User: What surface does this nanobody cover on its target, a SnoaL-like polyketide cyclase from unclassified Chloroflexota?

Target: MSGEENKALVRRYLDAISGKPKPTSILDQFLSDEILKRHIAETEFGFPNYEIIAEEMLADGDKVMVKVLIRGVHRGNFMGIPATGKQIEALGALIYTITNGKISDHWMLADSMTMMQQLGVIPVQEA

Starting nanobody: EVQLVESGGGVVQPGGSLRLSCVASRITVELSIIAWYRQTPGNQRDWLATILPFDVTFYADSVKGRFTVSRDNAKNTVYLQMNSLRPEDTALYYCRDELSSYWGQGTLVTVSS

This is the structural model for those sequences.
């Protein structure tokens, strides 16, 4: 698939899940990456209907890199952190690998310090 | 390329203790969210404990008071100290870097009566 086709796939995927319930039936349409599906389900449990908003998208070969904004409200257990009721808004980056018209692998990094500070589980000020 | 390598599993009698180690590469455990999970055959992996920056910790009710998560930043290693072990603690134990979604290979703990 071309880089434009790969970006279009990732756009459709993010549009299908951002700010919405993320059932397996929807995830399976876009993802063959089992690790990513589990991560999405765990994050969705912690932050029901969380948003993942593409701010910039680049493609090269079978890869798509996305700068994302992640927003949600902490309503369930997440990474062992009991629900805080607090909102998160944090930047992240993902590299998706596209194989046979599906996302088959990923790399990701999120601003975990900002998220944990927003949840109130670590200090807000610099150490 | 992030790698997490668990060790320290073994066979122990009920009431015994073990310390598991999770050695990380390509991430800095001091700045990471690292968690311990365990799994029995045919079941989902159960969350046990999480350690955050500034040594903030959380525990599942099933292990609170018996298990302690800690880290040694100089060795880039997270530990799970398991005390008062019970036969139901028999499982494959994993560490995980929560935000990268990558798992270690696991270390087997067997608590035999």
């Amino acid at each position: 698939m071309s880089g434009e086709e790969n970006k279009a796939l990732v756009r459709r995927y993010l549009d299908a899940i951002s700010g919405k319930p993320k059932p397996t039936s929807i995830l399976d349409q876009f993802l063959s990456d089992e690790i990513l599906k589990r991560h999405i389900a765990e994050t969705e449990f912690g932050f029901p209907n969380y948003e993942i908003i593409a701010e910039e998208m680049l493609a090269d070969g079978d890869k798509v890199m996305v700068k994302v904004l992640i927003r949600g409200v902490h309503r369930g257990n997440f990474m062992g952190i009991p629900a805080t009721g607090k909102q998160i808004e944090a930047l992240g980056a993902l590299i998706y690998t596209i194989t046979n018209g599906k996302i088959s692998d990923h790399w990701m990094l999120a601003d975990s310090m900002t998220m944990m500070q927003q949840l109130g589980v670590i200090p807000v000020q610099e150490a | 390329e992030v790698q997490l390598v668990e060790s320290g599993g073994g066979v122990v009698q009920p009431g015994g203790s073990l310390r598991l180690s999770c050695v990380a590469s390509r991430i800095t455990v001091e700045l990471s969210i690292i968690a311990w999970y365990r799994q029995t055959p045919g079941n989902q992996r159960d969350w046990l404990a999480t350690i955050l920056p500034f040594d903030v910790t959380f525990y599942a009710d099933s292990v609170k008071g018996r298990f302690t998560v800690s880290r040694d930043n100089a060795k880039n290693t997270v530990y799970l100290q398991m005390n008062s072990l019970r036969p139901e603690d028999t499982a494959l134990y994993y560490c995980r870097d929560e935000l990268s979604s990558y798992w270690g290979q696991g270390t087997l703990v067997t608590v035999s009566s």

Reply: It covers a largely hydrophobic patch formed by the target loop from M79 to P82, the helix carrying M113 and M116, and the loop from V121 to P123. Charged target residues R38 and E42 also meet the binder. Numbering is sequential along each chain, with no antibody scheme. All structures and binding outcomes here are computed predictions, not measurements.

User: What does E98→T in the binder's CDR3 do?

Reply: It is predicted to strengthen binding greatly. Glutamate lies against target M79, whereas threonine rests on target F78. Removing a negative charge from these hydrophobic surroundings probably helps, and binder L52 and P53 also gain contacts with target I81 and I122, respectively. This design becomes the parent, the best so far, on which the next step builds.

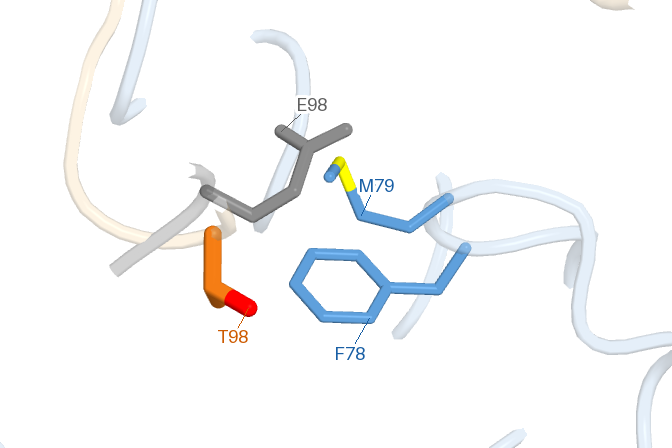
E98→T, with the old side chain gray, the new one orange, and target F78 and M79 blue. The close-ups each come from a single predicted structure, whose polar contacts are dashed; the text goes by what most predictions agree on, which may be fewer bonds.

User: And F54→Y in CDR2?

Reply: Predicted binding is about the same. Both rings lie against target I122 and P123, and tyrosine adds a hydrogen bond to target Q125. That bond may merely replace one with water. The parent keeps F54.

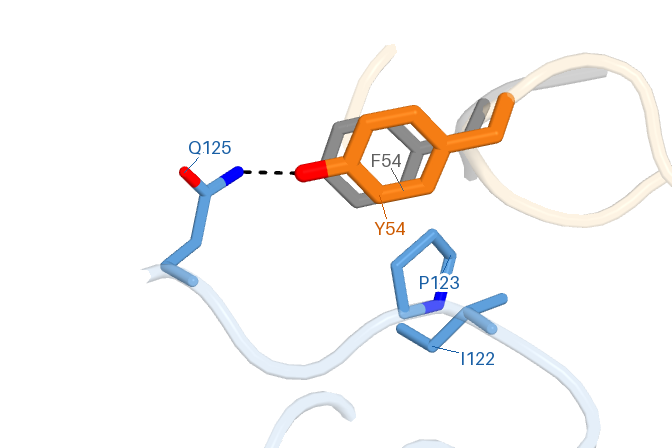
F54→Y beside target I122, P123 and Q125.

User: What about T50→L, also in CDR2?

Reply: This substitution is predicted to weaken binding sharply. Threonine hydrogen-bonds to the backbone of target M79, which leucine's larger, nonpolar side chain cannot do. The variant cannot be placed reliably on the target, so a lost bond or crowding is only a plausible cause. T50 stays.

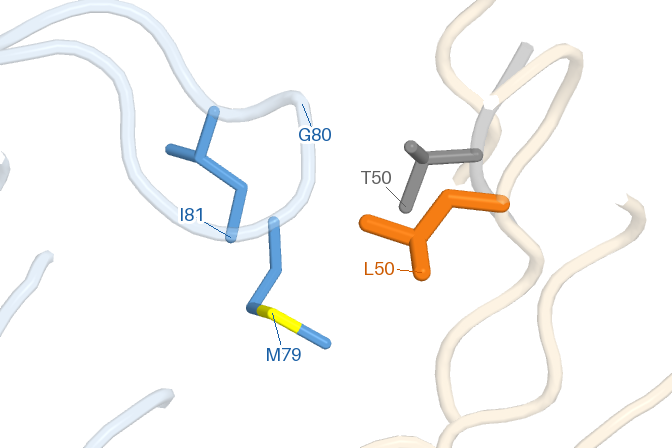
T50→L with target M79, G80 and I81.

User: How does T98→V in CDR3 compare?

Reply: It leaves predicted binding essentially unchanged. Valine touches target M79 where threonine touches F78. Elsewhere, binder I33 reaches target S112, while target R38 gains a backbone hydrogen bond with binder R45 but sits near the like-charged binder R96. Since the two side chains have similar shapes, threonine's hydroxyl appears dispensable here. The parent retains T98.

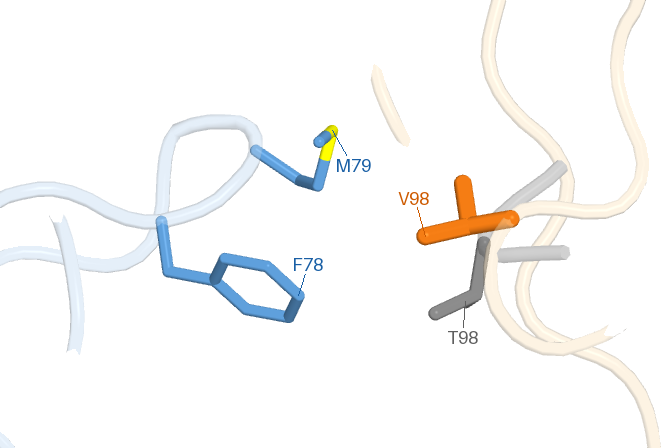
T98→V near target F78 and M79.

User: What happens with F58→H in CDR2?

Reply: Binding is predicted to weaken. Phenylalanine sits against target I81, P82 and V121, while histidine only grazes the target loop from G80 to P82. A smaller, more polar ring probably covers this nonpolar surface less well, and the substitution is dropped.

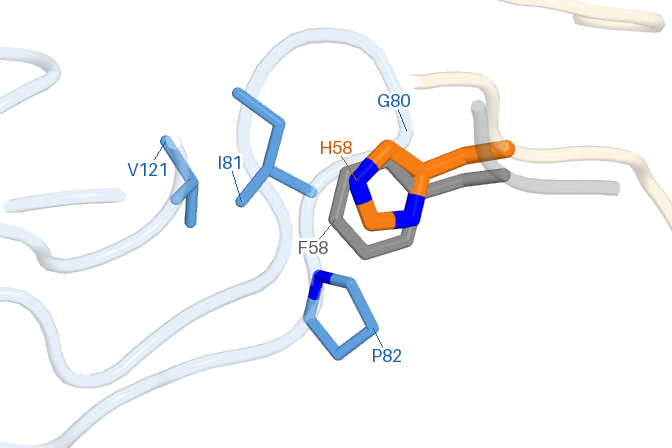
F58→H with target G80, I81, P82 and V121.

User: And F58→Y?

Reply: This step is predicted to strengthen binding. Tyrosine keeps the contacts with target I81 and P82 and exchanges V121 for G80. Its full-sized ring may fit along the loop better, though no hydrogen bond appears that would explain the gain. Y58 joins T98 in the parent.

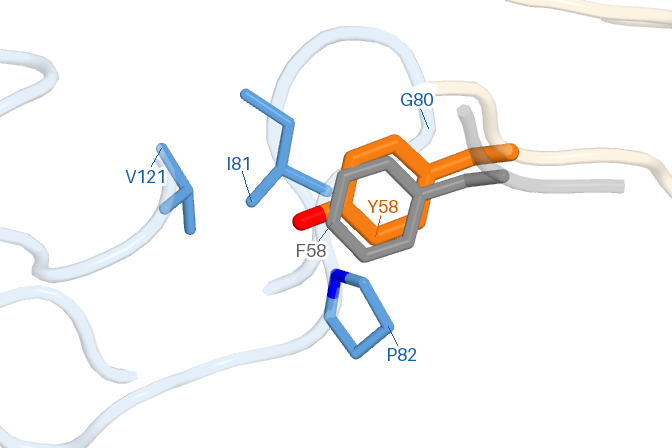
F58→Y beside target G80, I81, P82 and V121.

User: Back in CDR3, what does T98→Y do?

Reply: Tyrosine is predicted to strengthen binding here too. In the current parent, threonine touches target F78 and M79. Tyrosine keeps both, reaches target H39 and hydrogen-bonds to target T43, apparently suiting a spot where hydrophobic and polar surfaces meet. A close approach between the positive charges of binder R45 and target R38 also disappears. Y98 is carried forward.

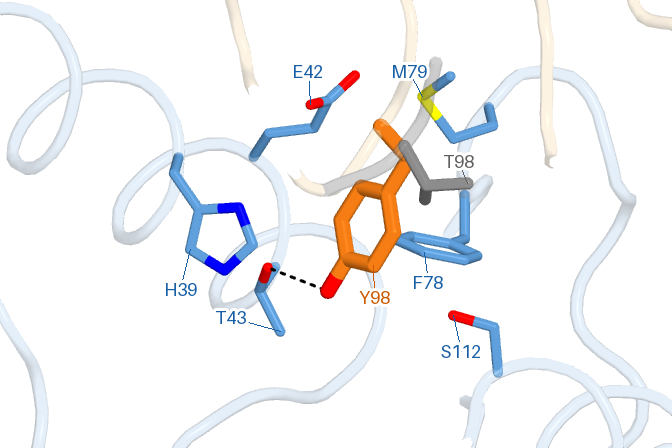
T98→Y among target H39, E42, T43, F78, M79 and S112.

User: How does Y58→V in CDR2 fare?

Reply: Weaker binding is predicted. Valine touches only target G80, giving up tyrosine's contacts with I81 and P82. As with histidine, the likely problem is poor coverage of the loop, so Y58 remains.

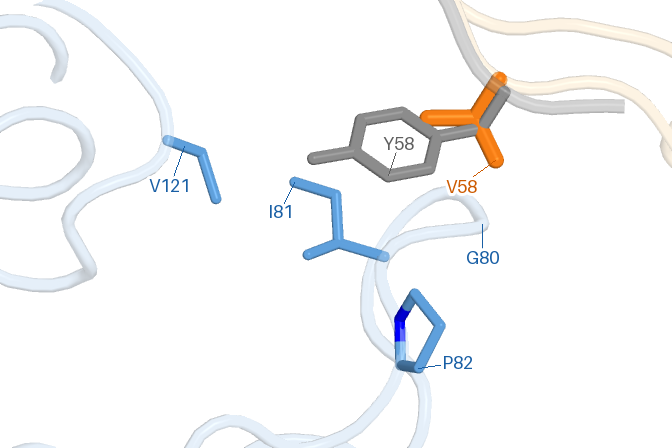
Y58→V with target G80, I81, P82 and V121.

User: What about I33→N in CDR1?

Reply: Predicted binding hardly moves. Asparagine touches target M79 and M116 just as isoleucine does, suggesting that a neutral side chain of similar size suffices. Other contacts shift in both directions: for example, binder R96 loses its salt bridge to target E42, while binder L99 gains target M108. The parent keeps I33.

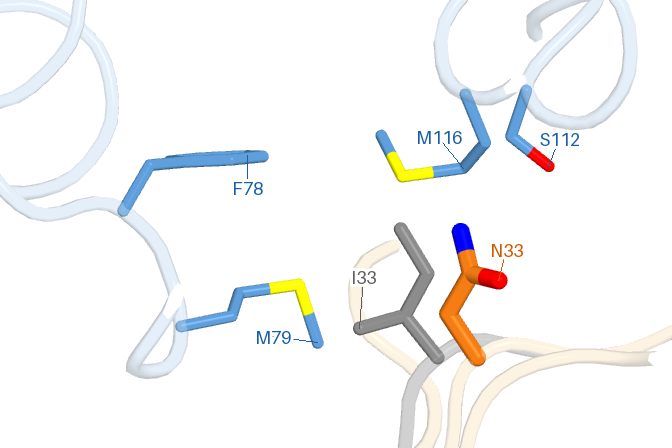
I33→N near target F78, M79, S112 and M116.

User: And Y98→N in CDR3?

Reply: The variant is predicted to bind about as well as the parent. Asparagine gives up target H39 and T43, but stays against F78 and M79 and hydrogen-bonds to target S112. The new bond may compensate, so a ring does not seem essential. Y98 stays.

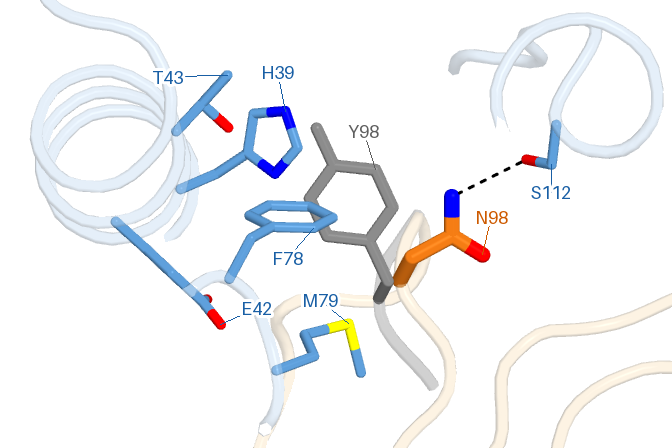
Y98→N among target H39, E42, T43, F78, M79 and S112.

User: What does F54→E do in CDR2?

Reply: It makes little difference to predicted binding. Glutamate retains the contact with target P123 and loses the one with I122. Tolerance of both tyrosine and a charged residue suggests that this position contributes little. F54 is retained.

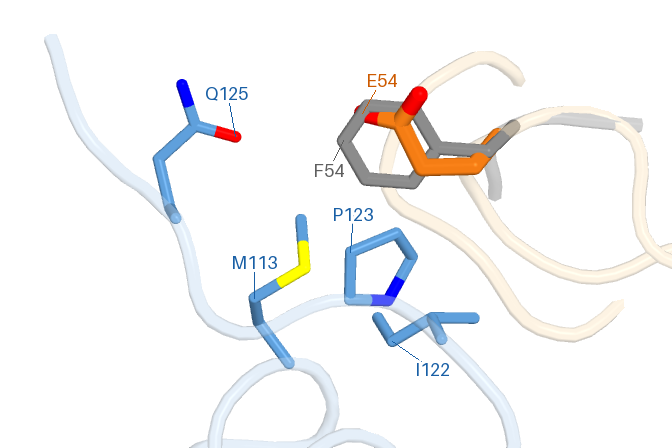
F54→E beside target M113, I122, P123 and Q125.

User: How about R96→K in CDR3?

Reply: No real change in binding is predicted. Arginine forms a salt bridge with target E42, while lysine finds no lasting partner. Either the bridge is worth little or shifts elsewhere offset its loss, such as binder I33 meeting target S112 and binder L99 meeting target M108. The parent keeps R96.

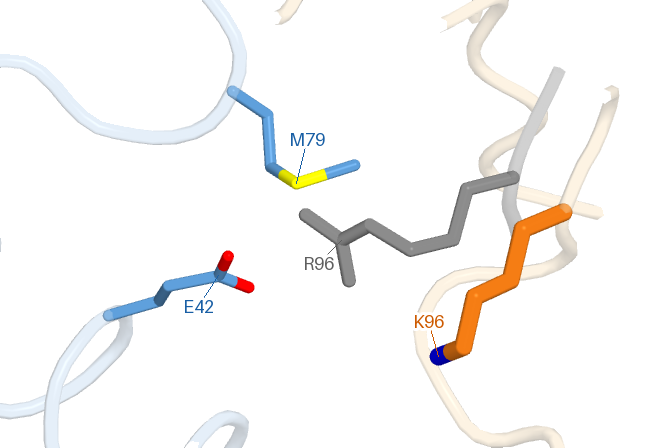
R96→K with target E42 and M79.

User: What follows from Y98→R?

Reply: It is predicted to weaken binding. Arginine still lies against target F78 and M79 and hydrogen-bonds to target H39 and T43, but binder S101 loses its own bond to H39. Placing a charge against hydrophobic residues may cost more than those bonds return, as the starting glutamate also suggests. Y98 remains.

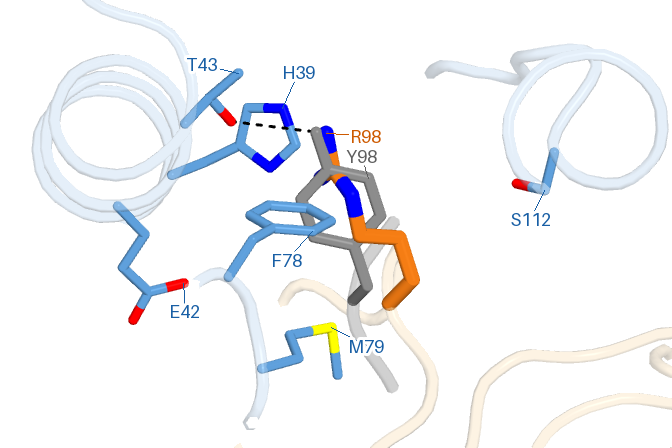
Y98→R among target H39, E42, T43, F78, M79 and S112.

User: And I33→G in CDR1?

Reply: The prediction is weaker binding. Glycine loses target M79 and scarcely reaches M116. Binder Y98 shifts toward target S112 and M116, abandoning H39 and T43, so removing the side chain may leave a gap that disturbs its neighbours. I33 is kept.

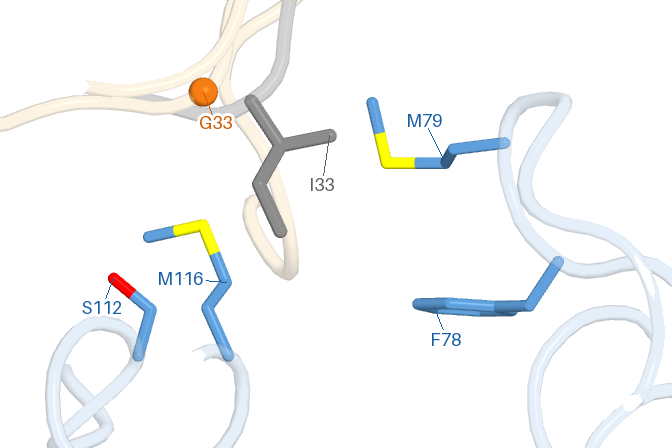
I33→G near target F78, M79, S112 and M116.

User: What does R96→P do in CDR3?

Reply: Predicted binding stays roughly level. Proline makes no persistent target contact, and the salt bridge to target E42 is lost. As with lysine, binder I33 and L99 pick up target S112 and M108, so the bridge again looks replaceable. The parent is unchanged.

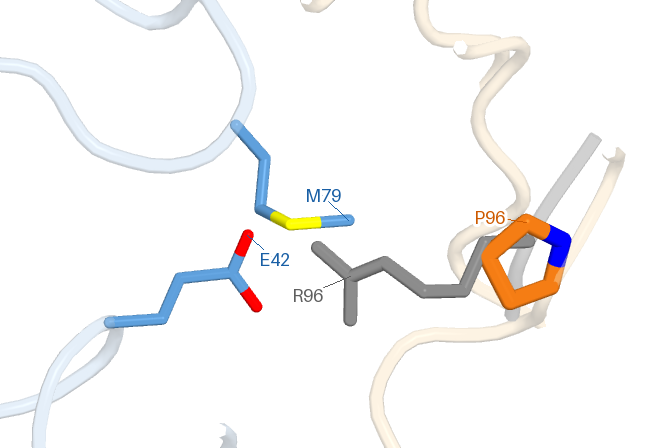
R96→P beside target E42 and M79.

User: How does Y98→L compare?

Reply: Leucine is predicted to weaken binding. It preserves the packing against target F78 and M79 but loses the H39 contact and the hydrogen bond to T43. Set beside asparagine, this suggests that matching tyrosine takes a neutral hydrogen-bonding group as well as packing. Y98 stays.

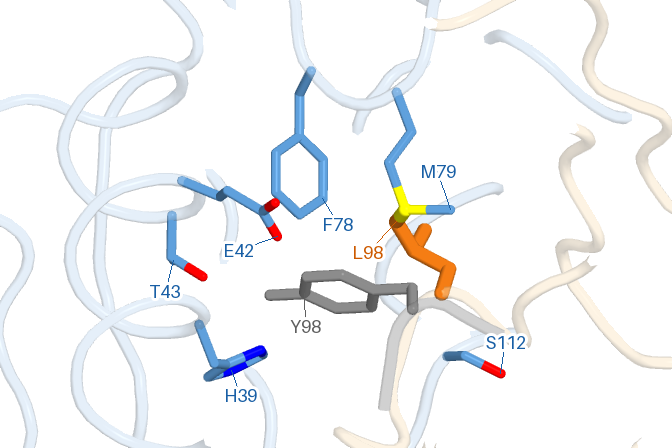
Y98→L among target H39, E42, T43, F78, M79 and S112.

User: What about I33→K in CDR1?

Reply: This step is predicted to weaken binding greatly. Lysine keeps target M116 but loses M79, while binder Y58 loses target G80 and binder S101 its bond to target H39. Because neutral asparagine is tolerated, lysine's charge or length beside the methionines is the likely problem. I33 remains.

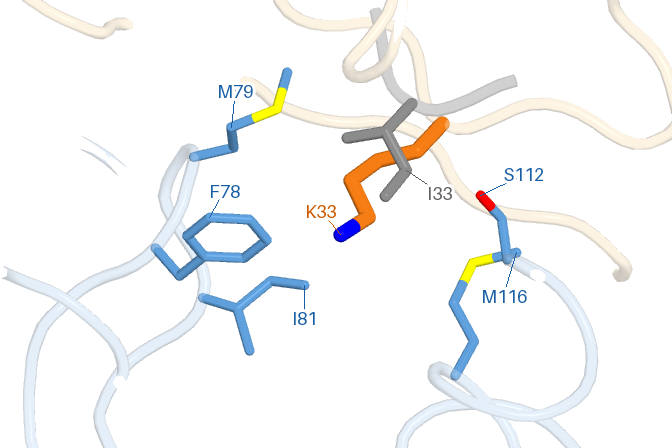
I33→K with target F78, M79, I81, S112 and M116.

User: And A35→R, also in CDR1?

Reply: Binding is predicted to weaken. Alanine only brushes target M79, whereas arginine presses against it and forms a salt bridge with target E42. However, binder R96 loses its bridge to E42, binder Y98 its bond to target T43, and binder L52 its contact with target I81. The bulky side chain probably unsettles the surrounding fit, and A35 stays.

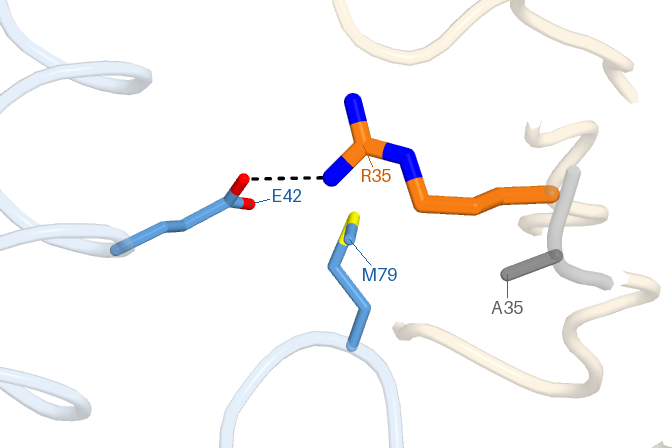
A35→R near target E42 and M79.

User: What happens with L99→Y in CDR3?

Reply: The substitution is predicted to weaken binding. Tyrosine keeps leucine's contact with target A110 and adds S112 and M115, while binder F54 gains target M113. These added contacts do not explain the decline. The parent retains L99.

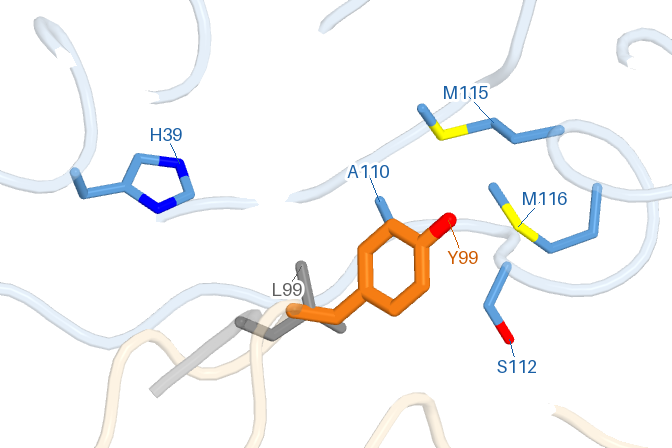
L99→Y beside target H39, A110, S112, M115 and M116.

User: Which design is best overall, and what does this target want from a binder?

Reply: The best carries F58→Y/E98→Y, which together are predicted to strengthen binding greatly over the start.

Final nanobody: EVQLVESGGGVVQPGGSLRLSCVASRITVELSIIAWYRQTPGNQRDWLATILPFDVTYYADSVKGRFTVSRDNAKNTVYLQMNSLRPEDTALYYCRDYLSSYWGQGTLVTVSS

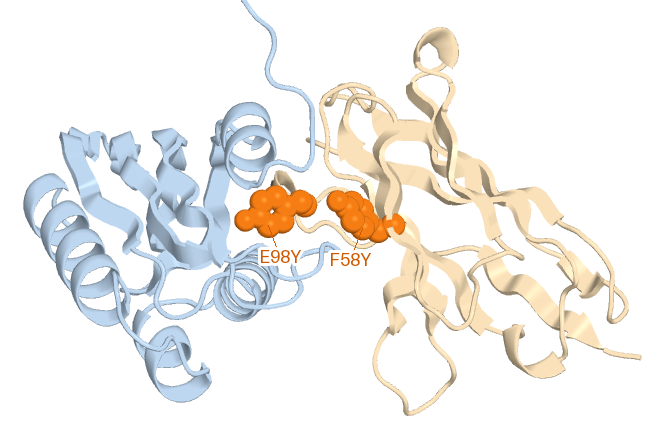
The final complex, with the target pale blue, the binder pale orange and the F58→Y/E98→Y side chains as orange spheres.

The predictions favor a binder that fits closely around the target loop from F78 to P82. At binder position 98, they prefer an uncharged side chain that lies against target F78 and M79 and also makes a hydrogen bond, as tyrosine and asparagine do. Binder position 58 does best with a large aromatic ring, especially tyrosine. Position 33 suits a medium-sized neutral residue against target M79 and M116, and binder T50 is worth keeping, probably for its bond to the loop's backbone.

Binder L52 and P53 cover the neighbouring hydrophobic surface, though no substitution tests them, while positions 54 and 96 tolerate the changes tried. On the binder, the predictions disfavor charge at 98, lysine or glycine at 33, leucine at 50, smaller side chains at 58, and the added bulk of arginine at 35 or tyrosine at 99, even when it brings new contacts.